# A nanobody against a bacterial DUF2188 protein

The surface in question belongs to a bacterial DUF2188 domain-containing protein and brings together a short helix, portions of strands and the loops beside them. The binder is a nanobody (VHH) of 125 residues. Every structure and binding effect described here comes from computation, and none has been measured.

The target, which may be one domain of the full protein: MTKYEYYVVESSFVARVGLGTTERLMPDGSWEDYPDRWEVLTSGRLLESEEQASAKARQLFELSDKRDAEDRK

The starting binder: QVQLQESGGGTVQPGGSLKLSCSAAPELVSNIDAMGWFRQAPGQEREFVAGIYAGNSNTYYADSVKGRFTISRDNAMNAVYLQMNSVKAEDTAVYYCAALLVYRLDNRRIVLDYWGQGTQVTVSS

The predicted pose of the binder on its target:
Amino acid sequence: MTKYEYYVVESSFVARVGLGTTERLMPDGSWEDYPDRWEVLTSGRLLESEEQASAKARQLFELSDKRDAEDRK
Amino acid sequence: QVQLQESGGGTVQPGGSLKLSCSAAPELVSNIDAMGWFRQAPGQEREFVAGIYAGNSNTYYADSVKGRFTISRDNAMNAVYLQMNSVKAEDTAVYYCAALLVYRLDNRRIVLDYWGQGTQVTVSS
């Protein structure tokens, strides 16, 4: 089983880092390759658990949705 | 003290090939998490080009170089290479080798990043 560390990067997105992998969580729930592992590890804030990462991701996606709706006004 | 040393830069014609090399000082090797290449053209921000991860040797590329550049490493991860094929004028830049070291202690991590001095690649007719 792959072990992951989860990060929030610049209060913008959630990423996970595993052995030989760096991925960004997308709004559809999938993980996409994120080539800049340097950014994630040097600038990201380590989260305590996968649950915390999921909760943070939901917050970020909800804020993005609200901002998009506001911009339509 | 030199921790990462690049070589192989120079002038190449459009459509040509060039191979860059980077070696890591022996004291870094056992803790390298990833090595890779970045580049910076005059007046632009440094951008990621290619990376290779120590664990499973997975490789990653910026979209602008996919299919043209190949990153590889030796078995001990004390050297990485960037094979540049089908080069374009847009590839002209100083190319920097970078290494990412990660130490994990209890519930903490310490991240150190090392950068080479850079090697110039010029694509010119």

Residues are numbered sequentially along each chain, with no antibody numbering scheme. Each candidate is built from the reference, the best design so far, and compared with it. The starting design is the first reference, and it cannot be placed on the target with confidence.

## The CDR2 and CDR3 loops

With G55V in CDR2, would the binder be predicted to hold the target more firmly? No, about as firmly as before. Valine adds a branched, nonpolar side chain where glycine has none, but it finds no lasting contact with the target. The edit is not kept.

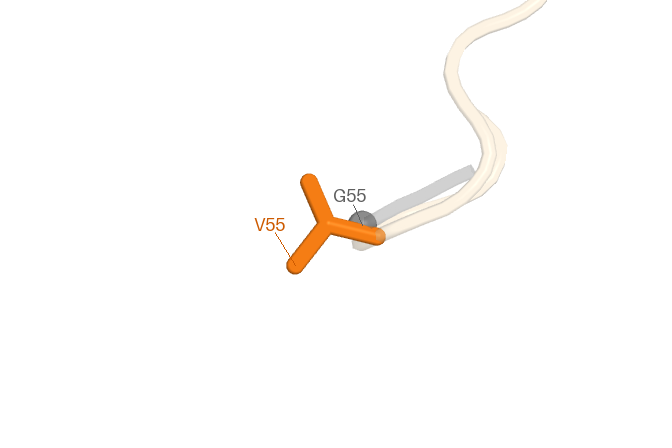
G55V, with the old binder laid onto the new pose and no target residue near enough to draw; close-ups show the old side chain in gray, the new one in orange and target residues in blue. Throughout, dashed lines are the polar contacts of just the one model drawn; the text goes by what most predictions agree on, which may be fewer bonds.

After L100E in CDR3, is the binder expected to attach better? No, it is predicted to attach less well. A hydrophobic side chain becomes a charged one, but neither version has a reliable pose, so contacts cannot explain the drop. The starting design stays the reference.

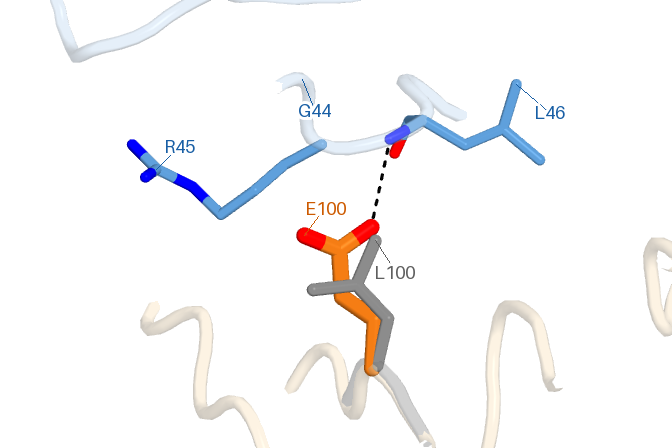
L100E near the target's Gly44, Arg45 and Leu46, with the old binder laid onto the new pose.

Is R109P, also in CDR3, a neutral change for predicted binding? No, it is beneficial. The binder now takes a definite position, with its Pro109 grazing the target's Glu5, Tyr7 and Leu46. Such light contact seems too little to explain the gain. Proline restricts the backbone, so it may instead hold CDR3 in a shape that suits the target. This candidate becomes the reference.

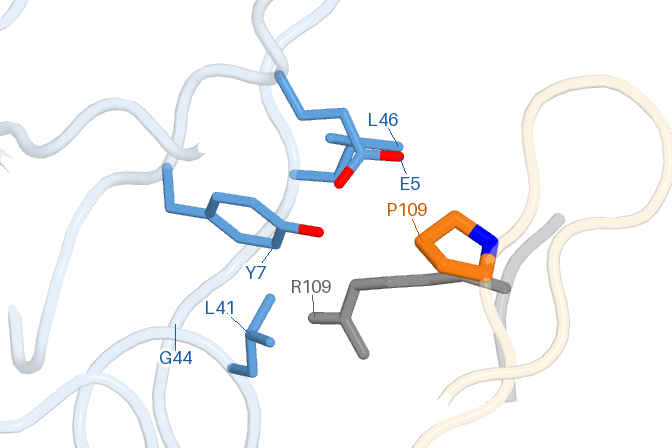
R109P with the target's Glu5, Tyr7, Leu41, Gly44 and Leu46.

## The face opposite the target's helix

Is there any binding benefit from G36M in CDR1? None, and it is predicted to be a major liability. The binder's Gly36 lies in faint contact with the target's Trp38, and with methionine there the complex has no dependable arrangement. The long side chain probably takes up room that the tryptophan or the binder's own neighboring residues need.

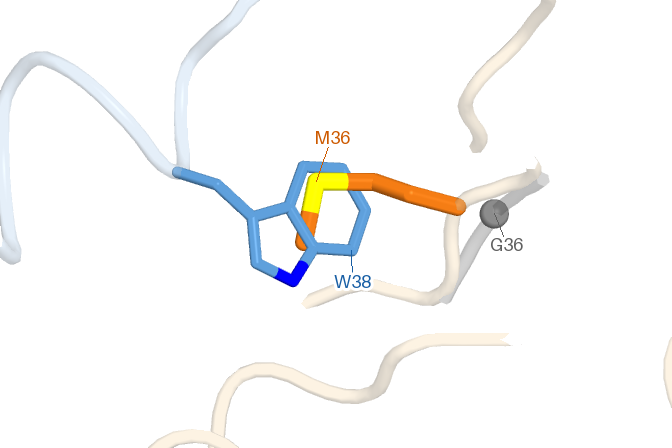
G36M beside the target's Trp38, with the variant laid onto the reference pose.

Does G36D retain, exceed or fall short of the reference's predicted binding? It falls far short. Aspartate is shorter than methionine and negatively charged, yet the pose again becomes uncertain. Since such different side chains both fare badly, the likeliest reading is that this spot beside the target's Trp38 has little room to spare. Glycine stays.

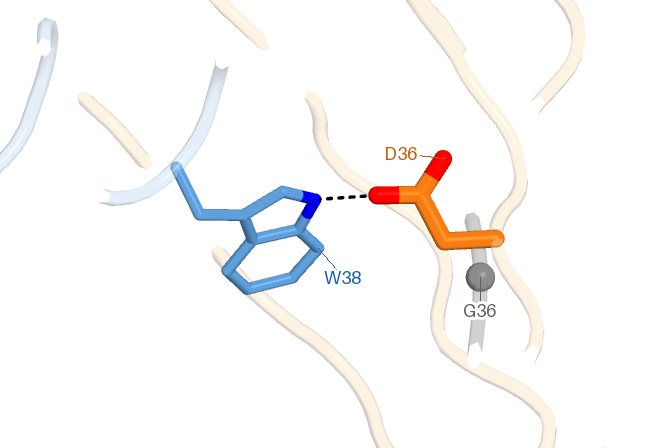
G36D beside the target's Trp38.

Does L100F do anything to binding at all? Yes, it greatly weakens it in the prediction. In the reference, the binder's Leu100 rests against Arg37, Trp38 and Leu41 of the target's helix. Phenylalanine is also hydrophobic, but leaves the binder without a clear placement. A broad, rigid ring apparently fits this patch less well than leucine's compact branch.

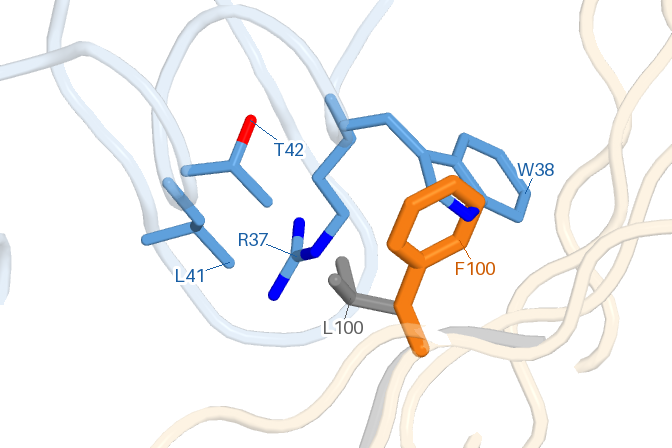
L100F with the target's Arg37, Trp38, Leu41 and Thr42, the variant laid onto the reference pose.

Would G55P + A99G + P109L give a firmer predicted hold? No, a much looser one. Each original residue makes only slight contact: the binder's Gly55 with the target's Leu19, Ala99 with Trp38, and Pro109 with Glu5, Tyr7 and Leu46. The candidate has no trustworthy pose. All three edits add or remove glycine or proline, which could reshape the loops, but their effects cannot be separated. None is carried forward.

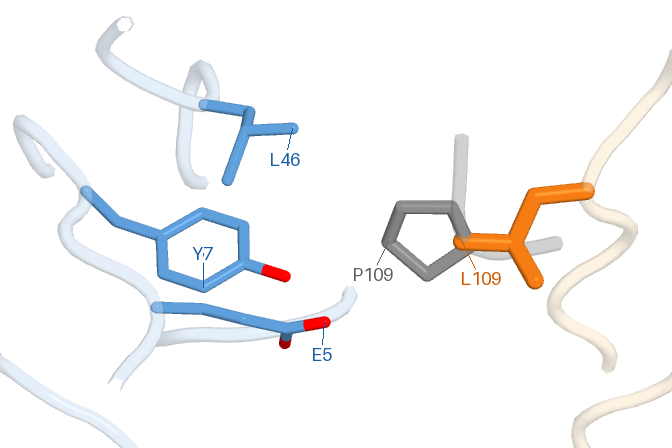
P109L near the target's Glu5, Tyr7 and Leu46, with the variant laid onto the reference pose.

## From CDR2 across to CDR1 and CDR3

If G55V is made on the current reference, is the binder expected to attach better? Yes, it is. Where the binder's Gly55 only brushes the target's Leu19, Val55 packs against it, a natural pairing of nonpolar side chains. The same edit makes little difference in the starting design, which suggests that it pays off only once the binder is positioned to reach the leucine. The new reference carries R109P + G55V.

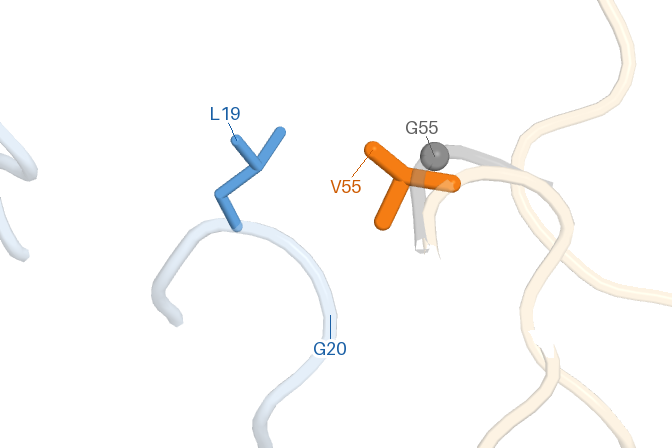
G55V with the target's Leu19 and Gly20.

Is D33F in CDR1 neutral for predicted binding? No, it is strongly detrimental. The binder's Asp33 forms a salt bridge with the target's Arg37. Phenylalanine cannot offer that negative charge, and the pose is no longer well defined. Losing the charge pair is a plausible cause, though the added bulk may contribute.

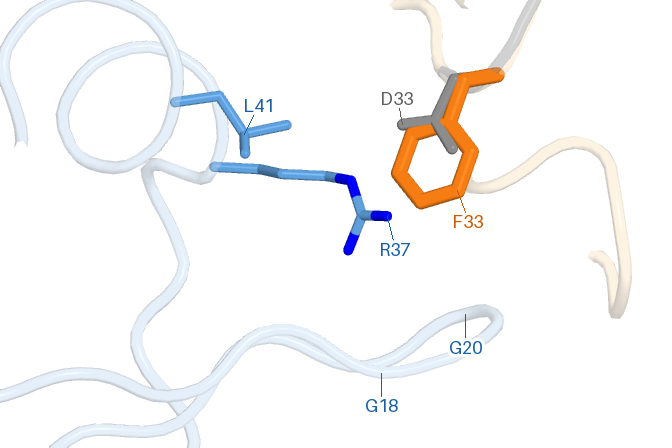
D33F with the target's Gly18, Gly20, Arg37 and Leu41, the variant laid onto the reference pose.

Does L100Y bring any binding benefit? None, and the predicted cost is large. Leucine's snug contact with the target's Arg37, Trp38 and Leu41 gives way to an uncertain placement, just as with phenylalanine. Together with the earlier glutamate, this suggests that the binder's position 100 needs both a nonpolar character and a moderate size.

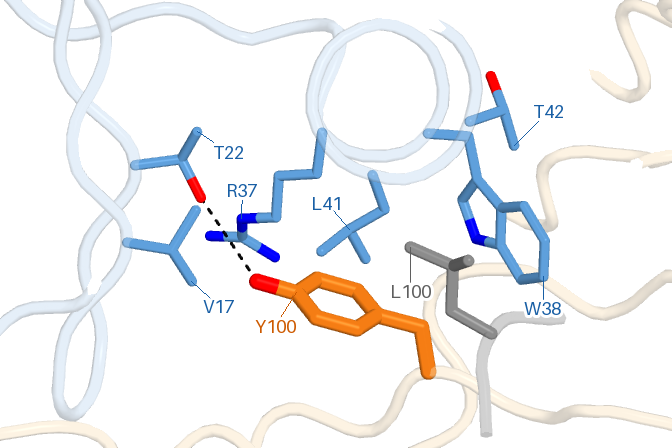
L100Y among the target's Val17, Thr22, Arg37, Trp38, Leu41 and Thr42.

Does A34E in CDR1 match, exceed or fall short of the reference in predicted binding? It falls short by a wide margin. The binder's Ala34 sits against the target's Trp38, and the glutamate version does not settle into a convincing pose. Although the target's positive Arg37 is close by, a long, charged side chain probably fits poorly against the tryptophan ring. Alanine remains in the reference.

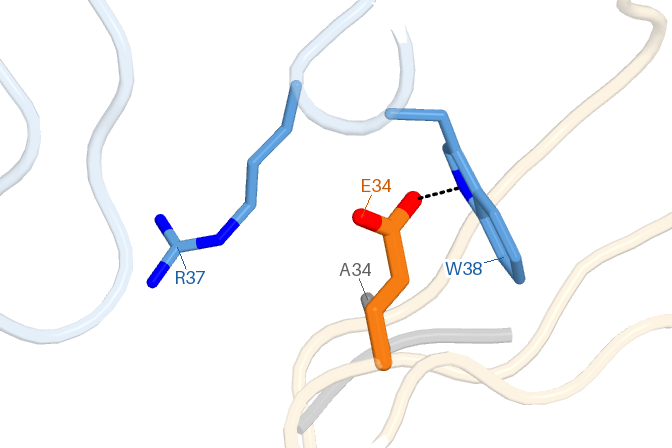
A34E with the target's Arg37 and Trp38.

## Along CDR3

Does A98F + A99D + N107T change predicted binding at all? Yes, it weakens it severely. In the reference, the binder's Ala98 packs against the target's Trp38, Ala99 lightly meets the same residue, and Asn107 skims Leu46. After the edits, no pose can be relied on. Bulk and charge beside the tryptophan are reasonable suspects, but this candidate cannot single out any one edit.

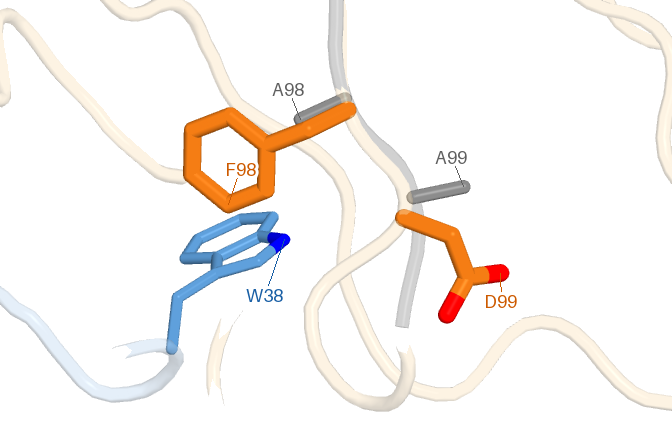
A98F and A99D beside the target's Trp38, with the variant laid onto the reference pose.

With R104Y, would the modelled hold be firmer? No, it is far less firm. The binder's Arg104 makes a salt bridge with the target's Glu5, while also lying near the like charge of the target's Arg37. Tyrosine removes that possible repulsion, hydrogen bonds to Glu5 and packs against it, and the binder's Pro109 moves into closer contact with the target's Leu46. These gains evidently do not compensate, which suggests that the salt bridge is worth more than the neutral contacts replacing it. Arginine stays.

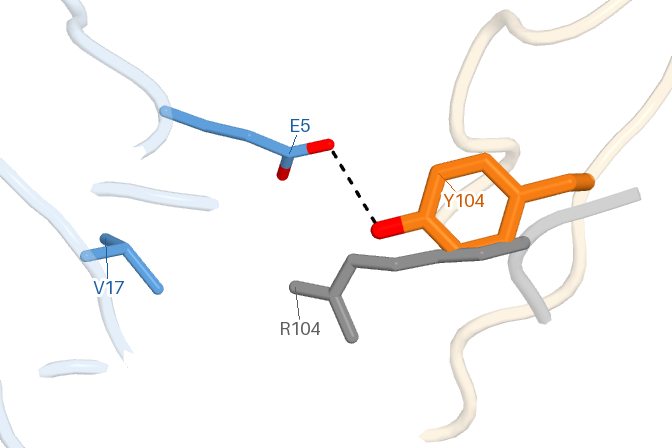
R104Y with the target's Glu5 and Val17.

Is the binder predicted to attach better after A98E + L100M + R104K? No, much less well. The edits alter the binder's contacts with the target's Trp38 at position 98, with Arg37, Trp38 and Leu41 at position 100, and with Glu5 at position 104. The resulting pose is unreliable. Methionine keeps leucine's nonpolar character and lysine keeps arginine's charge, so glutamate beside the tryptophan is the most drastic change chemically. None is tested alone, however, and the cause remains open.

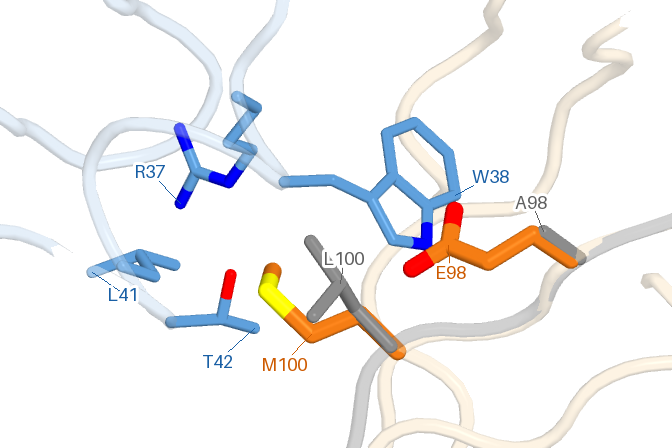
L100M and A98E with the target's Arg37, Trp38, Leu41 and Thr42, the variant laid onto the reference pose.

Is P109K neutral as far as predicted binding goes? No, it is highly detrimental. Lysine makes no persistent contact in place of proline's light touch on the target's Glu5, Tyr7 and Leu46. The effect also spreads: the binder's Phe48 comes away from the target's Asp36 and Trp38, and the binder's Tyr60 from Pro35. These wider losses support the idea that proline helps position the binder as a whole, something flexible lysine and the original arginine seem unable to do. Proline is retained.

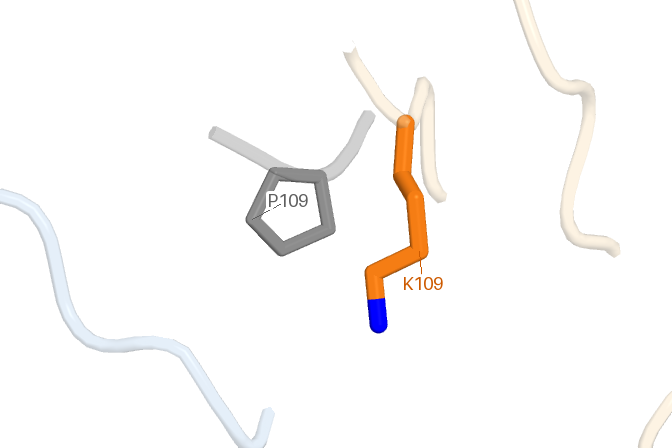
P109K, with the old binder laid onto the new pose and no target residue near enough to draw.

## Across the three CDRs

Is there any binding benefit from A34T + Y60G + L112V? Yes, a predicted benefit. In CDR1, the binder's Thr34 keeps alanine's packing against the target's Trp38 and adds a hydrogen bond to Arg37. Threonine is small and uncharged, which may let it fit where glutamate does not.

In CDR2, the binder's Tyr60 had rested on the target's Asp33 and Pro35, whereas Gly60 only just reaches Pro35. Position 112 in CDR3 has no consistent target contact before or after. Elsewhere, the binder's Tyr53 gains a hydrogen bond to the backbone of the target's Thr22. The new hydrogen bonds may outweigh the lost packing, but the credit belongs to the three edits together. All are carried forward.

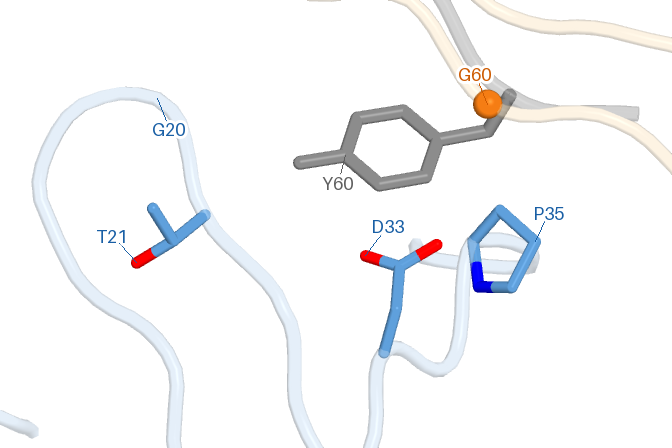
Y60G with the target's Gly20, Thr21, Asp33 and Pro35.

## The whole interface

The best design overall carries A34T + G55V + Y60G + R109P + L112V. It is predicted to bind far better than the starting design, and its interface is modelled with confidence.

Its sequence: QVQLQESGGGTVQPGGSLKLSCSAAPELVSNIDTMGWFRQAPGQEREFVAGIYAVNSNTGYADSVKGRFTISRDNAMNAVYLQMNSVKAEDTAVYYCAALLVYRLDNRPIVVDYWGQGTQVTVSS

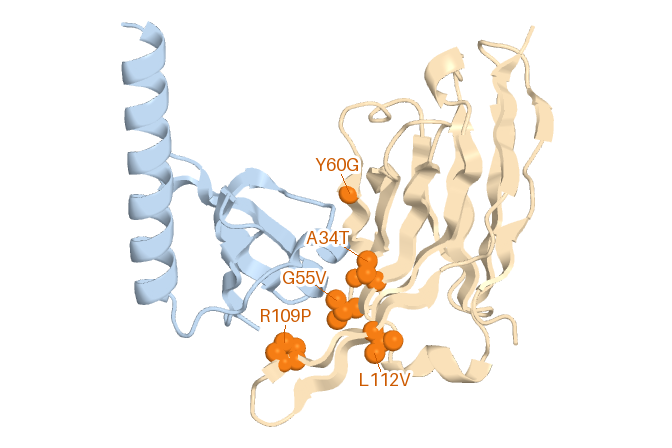
The final complex, with the target in pale blue, the binder in pale orange and the side chains that differ from the start as orange spheres.

The predictions favor a close, largely nonpolar fit around the target's Trp38. The binder supplies it with framework aromatics Phe38, Phe48 and Trp115, small side chains at 34 and 98, and leucine at 100, while Gly36 appears to leave necessary room. Further along the helix, the binder's Val111 covers the target's Leu41.

Around this center, the models favor complementary charges: the binder's Asp33 against the target's Arg37, and its Arg104 against the target's Glu5. In CDR2, Val55 gives the target's Leu19 a hydrophobic partner, while Tyr53 hydrogen bonds to the target's Thr22 and Asn58 to the backbone of Gly20, although neither of those two binder residues is itself varied. Proline is preferred at 109, probably for the shape it gives CDR3.

The predictions argue against adding bulk or negative charge beside the target's Trp38, placing an aromatic ring at binder position 100, trading either salt bridge for an aromatic side chain, or replacing Pro109 with a long, positively charged residue.